The target is a bacterial dinitrogenase iron-molybdenum cofactor biosynthesis domain-containing protein.

Target sequence: MKLCIPTTSDEGLAAPVSGHFGRAPFYSFVDTESGAVDAVPNPGHEAVHPPDLVLGHTPGAVAVRGMGRGAYRRLSERGVRVLATGERDVESTLRAYRAGELKELDESELHAGGHH

Starting antibody Fv, numbered sequentially along each chain: VH: EVKLHQSGAELVNPGASVKISCKAPGYTSTNFLIEWVKQRPGHGLEWIGEIYQALGLINYNEKFKDKATFTADTSSNTAYMQLSSLTSDDSAVYYCAKITRNYWGQGTTVTVSS VL: DIELTQSPSSMYASLGERVTITCKASQDIEEFLNWFQQKPGKSPKTLIYHTMYLADGVPSRFSGSGSGQDYSLIISSLEFEDMGIYYCLQKFSKEKTFGGGTKLELK

Modelled complex:
């Protein structure tokens, strides 16, 4: 399964988790079985809407520190699970995912106004 | 260190076309966002446009939409920019880059003769 | 399109001095701003991406900050090798634009 993590670099397993979903510099896509990581740069706000960029890479889930309600709805409508990560980087987030420790978010838990 | 490698300098006649290549050895296809930049002698940087192959996205600066055409060959990790209908104003150094990281090509000098 | 105004257009500074270069956007660009250095005869070099993140191999004396329309590049203690021209670039809109550049020369 492909797990999407917004990150501040393209350094693979070492890439730090971004505090921002929509303004993340990169989106790292990790194969949860092999641990292989492919990162893509965010091409900019008006070049493509961030959830549509992520959907274009066909993930099964995203793991985020936070997400706006609009982005959540767009991902959920396409069957993408939205998980919370408090982990520092891709490797620790993947480890927590494999251990079943990442909480699924629902819309009622998101901040109004869609920050982060 | 992985760098972008550009094709060599071009000396061309007015009205001709050139095609500049930009190769990124050792890259996967999912990291194929290439941006193109122009710099005339003694001038600043101008953004020409970008190609994001994984999303099928091509954006041009309006100034260059009738001048530049981007293509890519993901099997060889090579992007191309074709410049058409060349004039003396097109004489410049052209860079390809992955601007978000420090991956810049060495530049390709295009000189349009009289 | 989005205009970027860099200040100053040129400056002199001494070794060890704290240097601040600014970039003002004509609208809110939501931190989609990069900084570059270019030395004479060389390709540009990415210093900072997305307002505050250092590119690979960039010394920690470089930092970036800003929000909305107002952004800064800071060199905490100027080194001889920091001479050159500095550019900002906004990546908010489809049509990205560079600032006009800031030439930094040593006294």
């Amino acid at each position: 399964m492909k797990l999407c993590i917004p990150t501040t670099s393209d350094e693979g397993l070492a890439a730090p988790v971004s505090g921002h979903f929509g303004r993340a510099p990169f989106y790292s896509f990790v194969d949860t079985e092999s641990g292989a990581v492919d990162a893509v740069p965010n091409p900019g706000h008006e070049a493509v809407h961030p959830p549509d960029l992520v959907l274009g890479h066909t993930p099964g889930a995203v793991a985020v520190r936070g997400m706006g309600r609009g982005a959540y709805r767009r991902l959920s409508e396409r069957g993408v699970r939205v998980l919370a990560t408090g982990e520092r980087d891709v490797e620790s987030t993947l480890r927590a995912y494999r251990a079943g420790e990442l909480k699924e978010l629902d819309e009622s838990e998101l901040h109004a106004g869609g920050h982060h | 260190e992985v760098k972008l490698h550009q094709s060599g300098a071009e000396l061309v006649n007015p009205g001709a076309s050139v095609k500049i290549s930009c190769k990124a050895p050792g890259y996967t296809s999912t990291n194929f966002l290439i941006e193109w930049v122009k710099q005339r002698p003694g001038h600043g940087l101008e953004w020409i446009g970008e190609i994001y192959q994984a999303l099928g996205l091509i954006n041009y600066n309006e100034k260059f939409k009738d001048k530049a055409t981007f293509t890519a060959d993901t099997s060889s990790n090579t992007a191309y920019m074709q410049l058409s209908s060349l004039t003396s104003d097109d004489s410049a150094v052209y860079y390809c880059a992955k601007i978000t990281r420090n991956y810049w090509g060495q530049g390709t000098t295009v000189t349009v003769s009289s | 399109d989005i205009e970027l105004t860099q200040s100053p257009s040129s400056m002199y500074a001494s070794l060890g001095e704290r240097v601040t270069i600014t970039c003002k956007a004509s609208q809110d660009i939501e931190e989609f701003l990069n900084w570059f250095q270019q030395k004479p005869g060389k390709s540009p070099k990415t210093l900072i991406y997305h307002t505050m993140y250092l590119a690979d191999g960039v010394p920690s004396r470089f930092s970036g900050s800003g929000s909305g329309q107002d952004y800064s590049l800071i060199i905490s203690s100027l080194e001889f090798e920091d001479m050159g021209i500095y550019y900002c670039l906004q990546k908010f809109s489809k049509e990205k634009t560079f600032g006009g550049g800031t030439k930094l020369e040593l006294k």

All structures and effects described here come from prediction, and binding has not been measured.

## Round 1

The substitutions are heavy-chain T28->H/L55->E. T28 grazes target D38, while L55, in CDR-H2, rests against the helical target residue L53. The pair is predicted to be strongly deleterious, and the starting design remains the incumbent. No reliable pose emerges. Placing a carboxylate against leucine is a plausible cause, though the histidine may contribute.

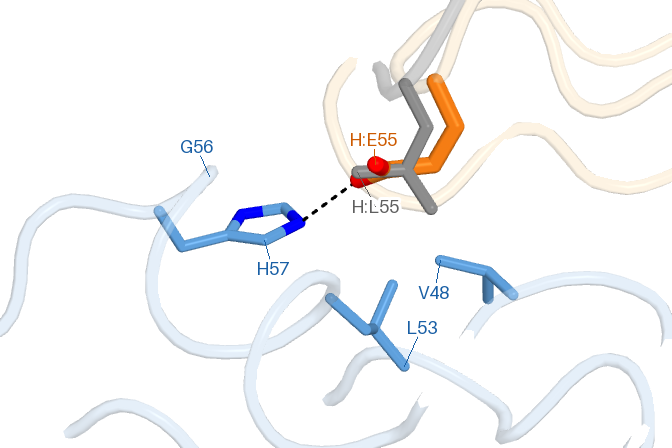
Heavy-chain L55->E near target V48, L53, G56 and H57, with the old side chain in gray, the new in orange and target residues in blue. Here and below, any dashes link polar atoms that lie close in one sampled model; the text follows the consensus of the predictions, so the two can differ.

## Round 2

Heavy-chain N31->V accompanies light-chain F32->Y, both in CDR1 loops. N31 skims target A39 and P41; F32 lies against target R23, G44 and H45. By the model, this variant is less likely to bind, and it is dropped. V31 meets target V40 and heavy-chain S29 hydrogen-bonds to target D38, but Y32 keeps only G44 and H45. Losing the ring's contact with R23 may outweigh the gains.

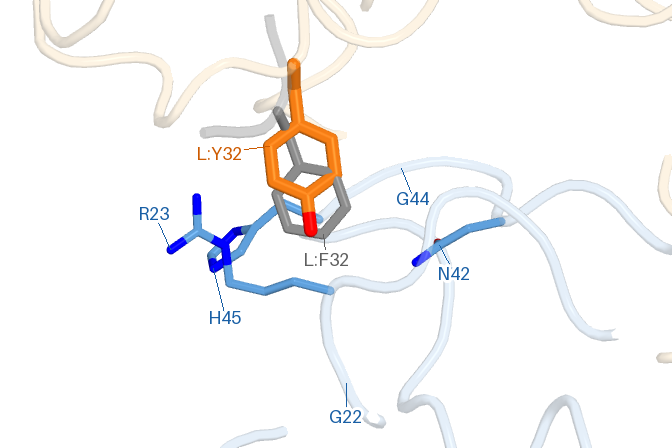
Light-chain F32->Y beside target R23, G44 and H45.

## Round 3

Light-chain Y49->T/Y53->L replaces neighboring tyrosines. Framework residue Y49 hydrogen-bonds to the backbone of target T8 and covers P25 and F26, while Y53, in CDR-L2, contacts target T8 and P25. The change is predicted to be highly deleterious and is discarded. The model cannot place the antibody with confidence, perhaps because removing the rings together leaves no flat surface for P25.

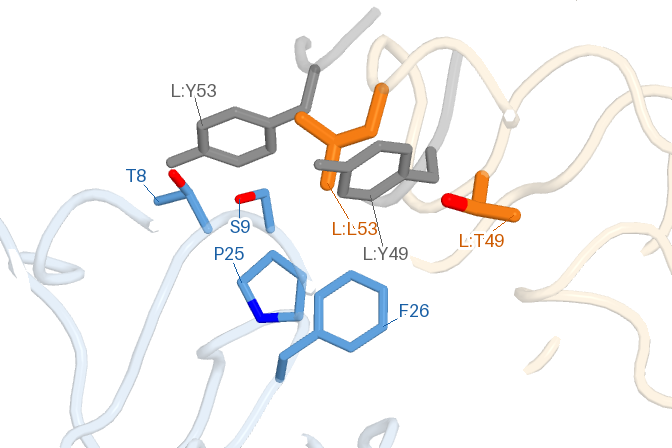
Light-chain Y49->T/Y53->L with target T8, S9, P25 and F26.

## Round 4

Light-chain Y49->H/D56->N alters the tyrosine spanning target T8, P25 and F26, along with a CDR-L2 aspartate near the like-charged target E11. The predicted effect is neutral, so the incumbent stands. H49 makes no persistent contact, but N56 hydrogen-bonds to target D10. Heavy-chain R101 trades its D10 salt bridge for a hydrogen bond to the target A39 backbone. Relief of charge repulsion, with added heavy-chain packing at target V40 and V48, may offset the losses.

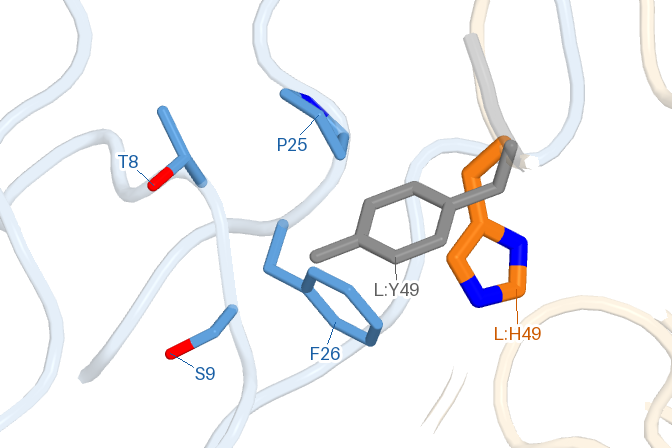
Light-chain Y49->H with target T8, S9, P25 and F26.

## Round 5

Heavy-chain T100->H is paired with light-chain L54->R. T100, in CDR-H3, touches target F26, whereas L54 has no stable contact. The combination is predicted to be beneficial and becomes the incumbent. H100 retains F26 and also reaches target P41, while R54 stays clear of the target. An imidazole bridging these strand residues could explain the gain, although an indirect effect of R54 cannot be excluded.

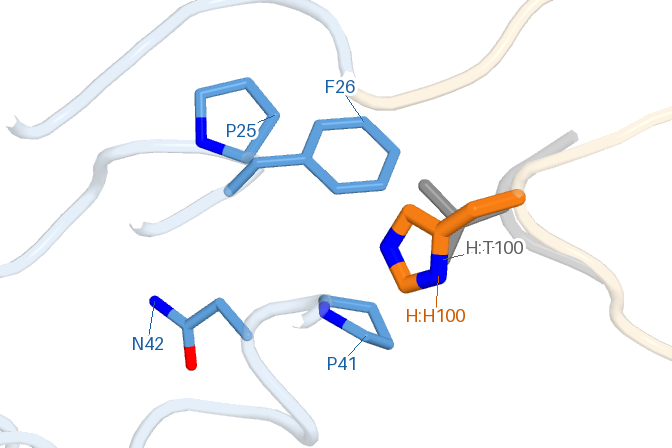
Heavy-chain T100->H among target P25, F26, P41 and N42.

## Round 6

In CDR-L3, light-chain S93->G/K96->R changes a serine that brushes target E46 and a lysine hydrogen-bonded to the target P43 backbone. The model makes this variant much less likely to bind, and it is set aside. The new residues preserve those interactions, while target R23 leaves light-chain F32 and forms a salt bridge with light-chain E30. These contacts hardly explain so large a penalty; glycine may loosen the loop.

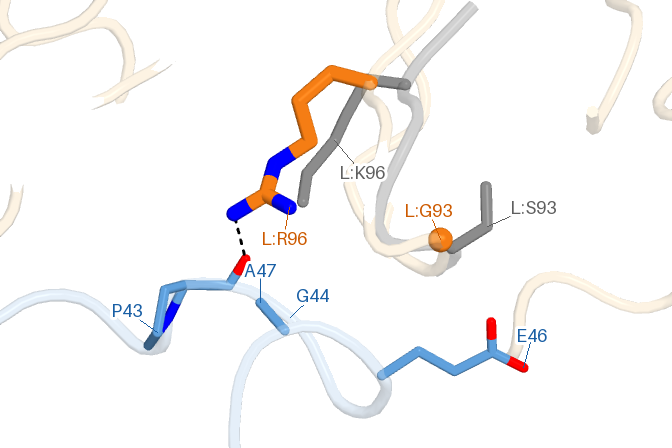
Light-chain S93->G/K96->R near target P43, G44, E46 and A47.

## Round 7

Heavy-chain Y52->Q is combined with light-chain F32->G. Y52, in CDR-H2, leans on target P43, and F32 contacts target R23, G44 and H45. A strongly deleterious effect is predicted, leaving the incumbent in place. There is no dependable pose to inspect. Stripping aromatic surface from either side of the target's P43–H45 loop probably removes too much support.

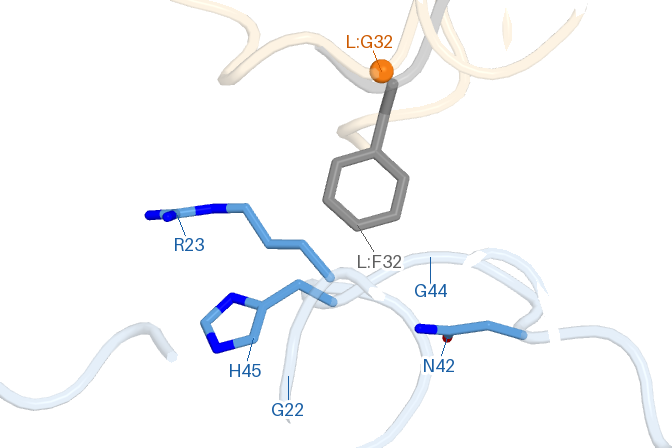
Light-chain F32->G beside target R23, G44 and H45.

## Round 8

The substitutions are light-chain Y53->N/F92->N. Y53 covers target T8 and P25; F92, in CDR-L3, lies along target H45 and E46 and forms backbone hydrogen bonds with them. Binding is far less likely, by the model, and neither is kept. N53 hydrogen-bonds to the T8 backbone but leaves P25, and N92 only grazes target G44. Light-chain F32 loses G44 and H45, and light-chain Y49 shifts its hydrogen bond from T8 to the target D10 backbone. This wider disturbance may matter more than any single lost contact.

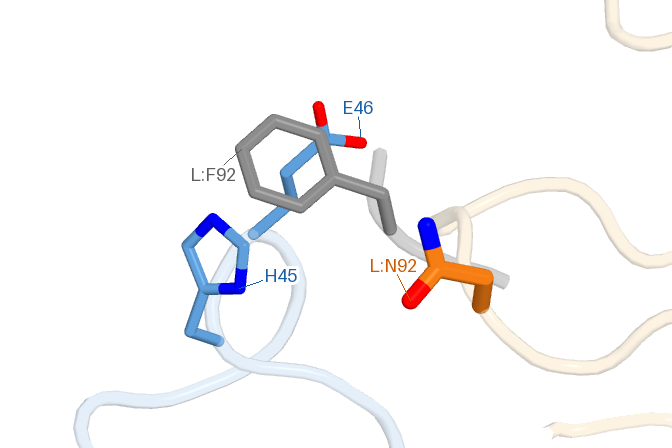
Light-chain F92->N next to target H45 and E46.

## Round 9

Heavy-chain T28->V/L33->Y modifies CDR-H1, where T28 lightly contacts target D38 and L33 sits against target P41 and P43. The pair is predicted to be markedly deleterious and is rejected. V28 has no lasting contact, Y33 retains only P41, and heavy-chain T30 loses a hydrogen bond to D38. A rigid ring may fit across the prolines less well than leucine does.

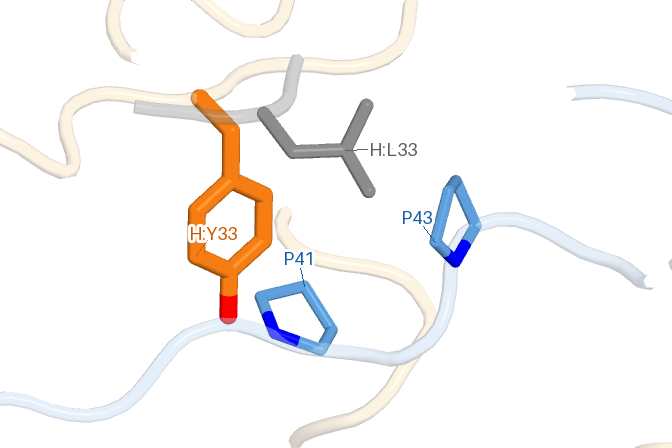
Heavy-chain L33->Y with target P41 and P43.

## Round 10

Light-chain Y49->F/Y53->H keeps rings at the positions flanking target P25. Y49 also contacts target F26 and the T8 backbone, and Y53 rests on T8. By the model, the variant is much less likely to bind, so the incumbent is retained. No convincing pose is found. Phenylalanine cannot donate a hydrogen bond and histidine offers less surface, which may together undermine this patch.

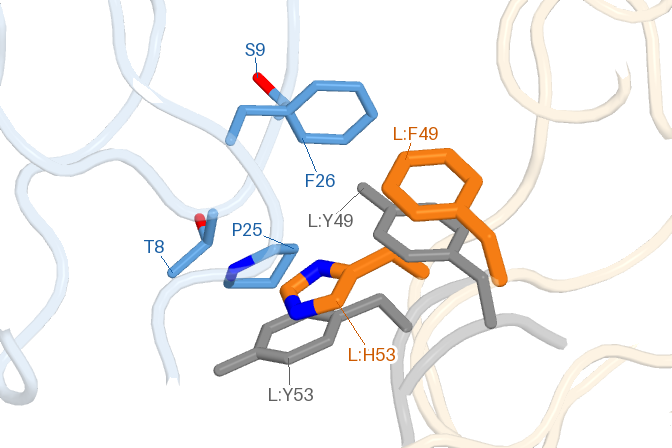
Light-chain Y49->F/Y53->H with target T8, S9, P25 and F26.

## Round 11

Heavy-chain L57->K accompanies light-chain F92->A. L57, in CDR-H2, contacts target P43, while F92 engages target H45 and E46 through packing and backbone hydrogen bonds. The model rates this design more likely to bind, and both substitutions are carried forward. K57 only skims target V48, and A92 makes slight contact with H45 and E46. However, heavy-chain L55 now meets V48, and light-chain K91 hydrogen-bonds to the target N42 backbone. The F92 ring thus appears dispensable here, and the gain may come from neighbors settling closer.

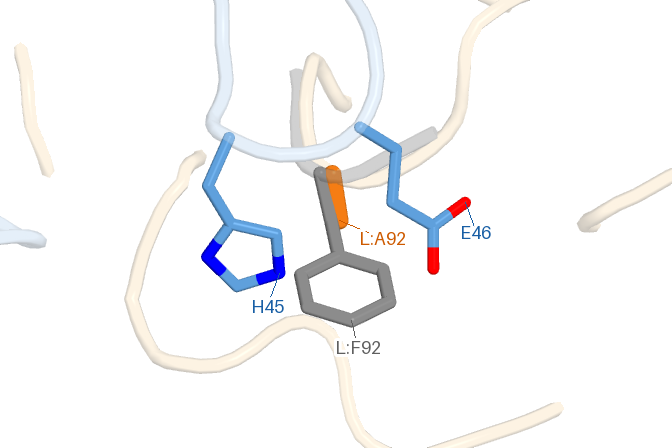
Light-chain F92->A next to target H45 and E46.

## Round 12

Heavy-chain N59->H is tested with light-chain Y49->F. N59, in CDR-H2, brushes target A47; Y49 bonds to the target T8 backbone and covers P25 and F26. The predicted effect is severely deleterious, and the pair is dropped. The antibody has no well-defined placement. Phenylalanine at 49 is again suspect, although round 4 suggests that the tyrosine's hydrogen bond can be spared in some settings.

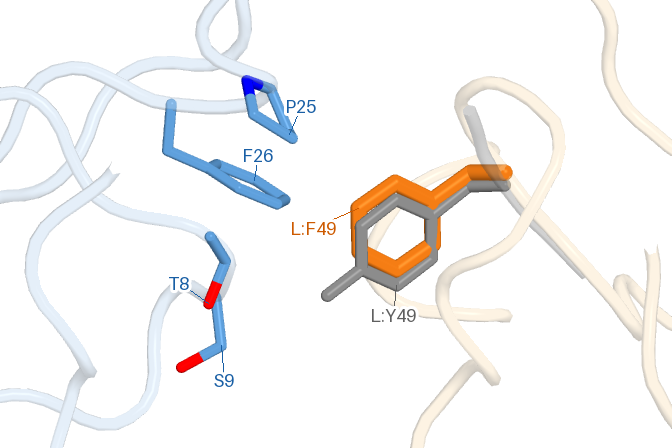
Light-chain Y49->F with target T8, S9, P25 and F26.

## Round 13

Heavy-chain L33->F/H100->L changes residues that share target P41, with L33 also touching target P43 and H100 target F26. This variant is far less likely to bind, by the model, and is not adopted. The pose shifts: F33 contacts target P43, A47 and V48, and L100 contacts P41 and P43. Heavy-chain N31 and N59 gain hydrogen bonds to the target backbone, but heavy-chain Y52 loses target P43 and H57, and heavy-chain L55 loses V48. As in round 9, a ring at 33 may be too bulky to span the prolines.

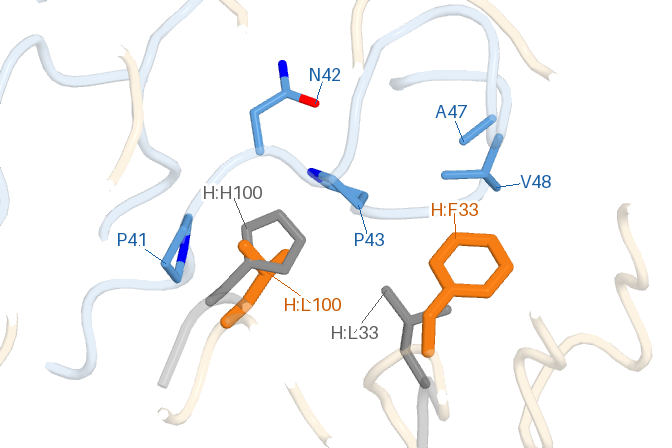
Heavy-chain L33->F/H100->L near target P41, P43, A47 and V48, with the old binder superposed on the new pose.

## Round 14

Heavy-chain Y52->W joins light-chain Y49->F. Y52 contacts target P43 and L53 and hydrogen-bonds to target H57, while Y49 spans target T8, P25 and F26. The result is predicted to be strongly deleterious, and the incumbent holds. No trustworthy pose is obtained. Tryptophan may crowd its site, but every variant carrying Y49->F fares this way, so its own effect is unclear.

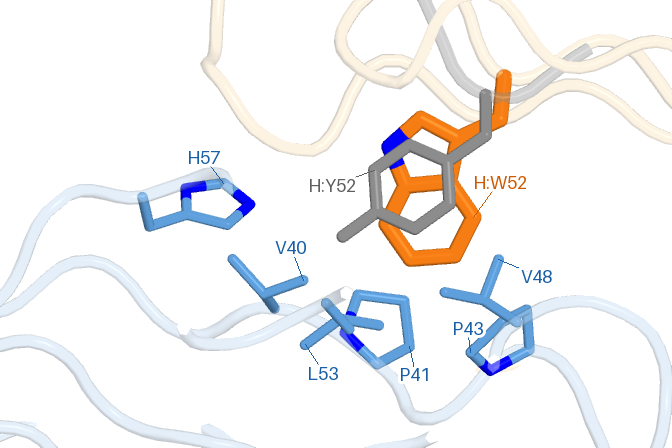
Heavy-chain Y52->W among target P43, V48, L53 and H57.

## Round 15

Heavy-chain T28->E is paired with light-chain H50->I. T28 now has no consistent contact; H50, in CDR-L2, hydrogen-bonds to the target R23 backbone and rests on target P25. The model finds binding much less likely, and both are discarded. The pose becomes uncertain. Isoleucine cannot replace the imidazole's hydrogen bond, and glutamate might be repelled by target D38.

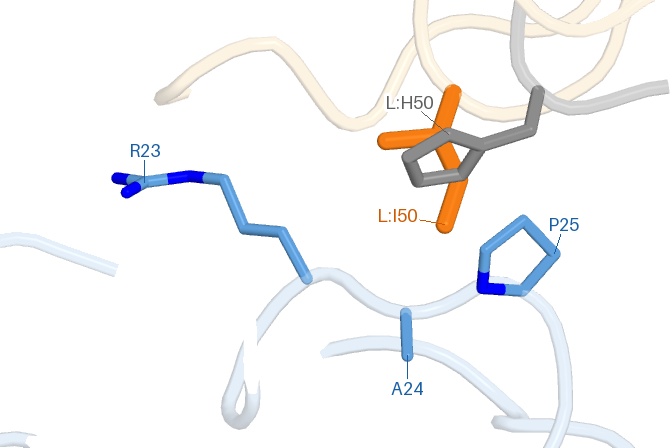
Light-chain H50->I beside target R23, A24 and P25.

## Round 16

The substitutions are heavy-chain F32->Y and light-chain K91->Y. F32, in CDR-H1, lacks stable contact; K91, in CDR-L3, bonds to the target N42 backbone and touches target P43. Together they are predicted to be beneficial, giving a new incumbent. Y32 hydrogen-bonds to target D38 and lies against D38, V40 and H57. Y91 gives up the N42 bond but covers P43 and G44, and light-chain E31 gains a salt bridge with target R23. Either tyrosine could drive the gain, which comes despite heavy-chain Y52 leaving P43 and heavy-chain H100 leaving target F26.

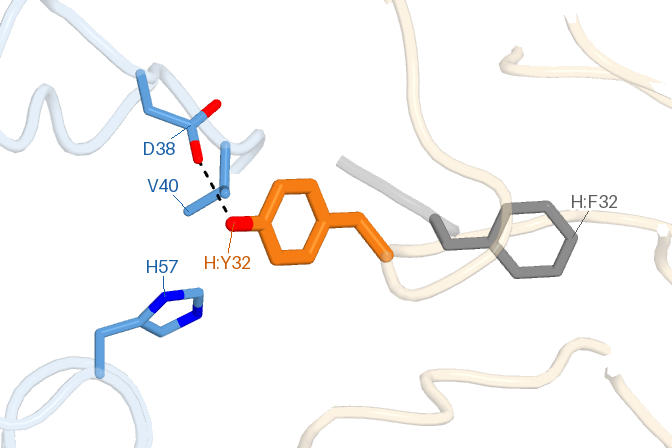
Heavy-chain F32->Y with target D38, V40 and H57.

## Resulting design

The best design carries heavy-chain F32->Y/L57->K/T100->H and light-chain L54->R/K91->Y/F92->A. It has a confidently modelled interface and is far more likely to bind than the starting antibody, by the model.

Its sequence is: VH: EVKLHQSGAELVNPGASVKISCKAPGYTSTNYLIEWVKQRPGHGLEWIGEIYQALGKINYNEKFKDKATFTADTSSNTAYMQLSSLTSDDSAVYYCAKIHRNYWGQGTTVTVSS VL: DIELTQSPSSMYASLGERVTITCKASQDIEEFLNWFQQKPGKSPKTLIYHTMYRADGVPSRFSGSGSGQDYSLIISSLEFEDMGIYYCLQYASKEKTFGGGTKLELK

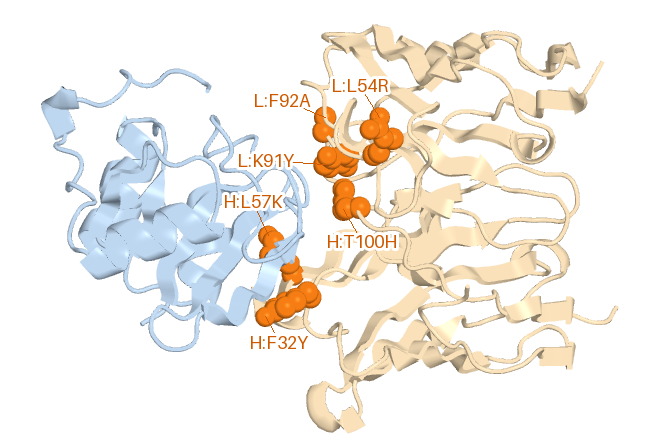
The whole final complex, with the target in pale blue, the binder in pale orange and side chains that differ from the start as orange spheres.

## What the predictions favor

Because substitutions come in pairs, preferences at single positions are inferred. Around target T8, P25 and F26, the predictions favor rings that can also hydrogen-bond: light-chain Y49, H50 and Y53. Along target P41–H45, they favor a compact aliphatic residue at heavy-chain 33, histidine at heavy-chain 100, aromatic light-chain F32 and Y91, and light-chain K96 bonding to the backbone. Alanine suffices at light-chain 92.

Toward the target helix, heavy-chain Y32 and Y52 supply hydroxyls for target D38 and H57, respectively, and heavy-chain L55 supplies nonpolar surface for target V48 and L53. Complementary charges complete the site, with heavy-chain R101 at target D10 and light-chain E31 at target R23.

The predictions argue against phenylalanine at light-chain 49, replacing light-chain H50 or Y53, aromatic bulk at heavy-chain 33, an acid at heavy-chain 55, and removing the rings of heavy-chain Y52 and light-chain F32. Even the conservative-looking light-chain S93->G/K96->R is disfavored.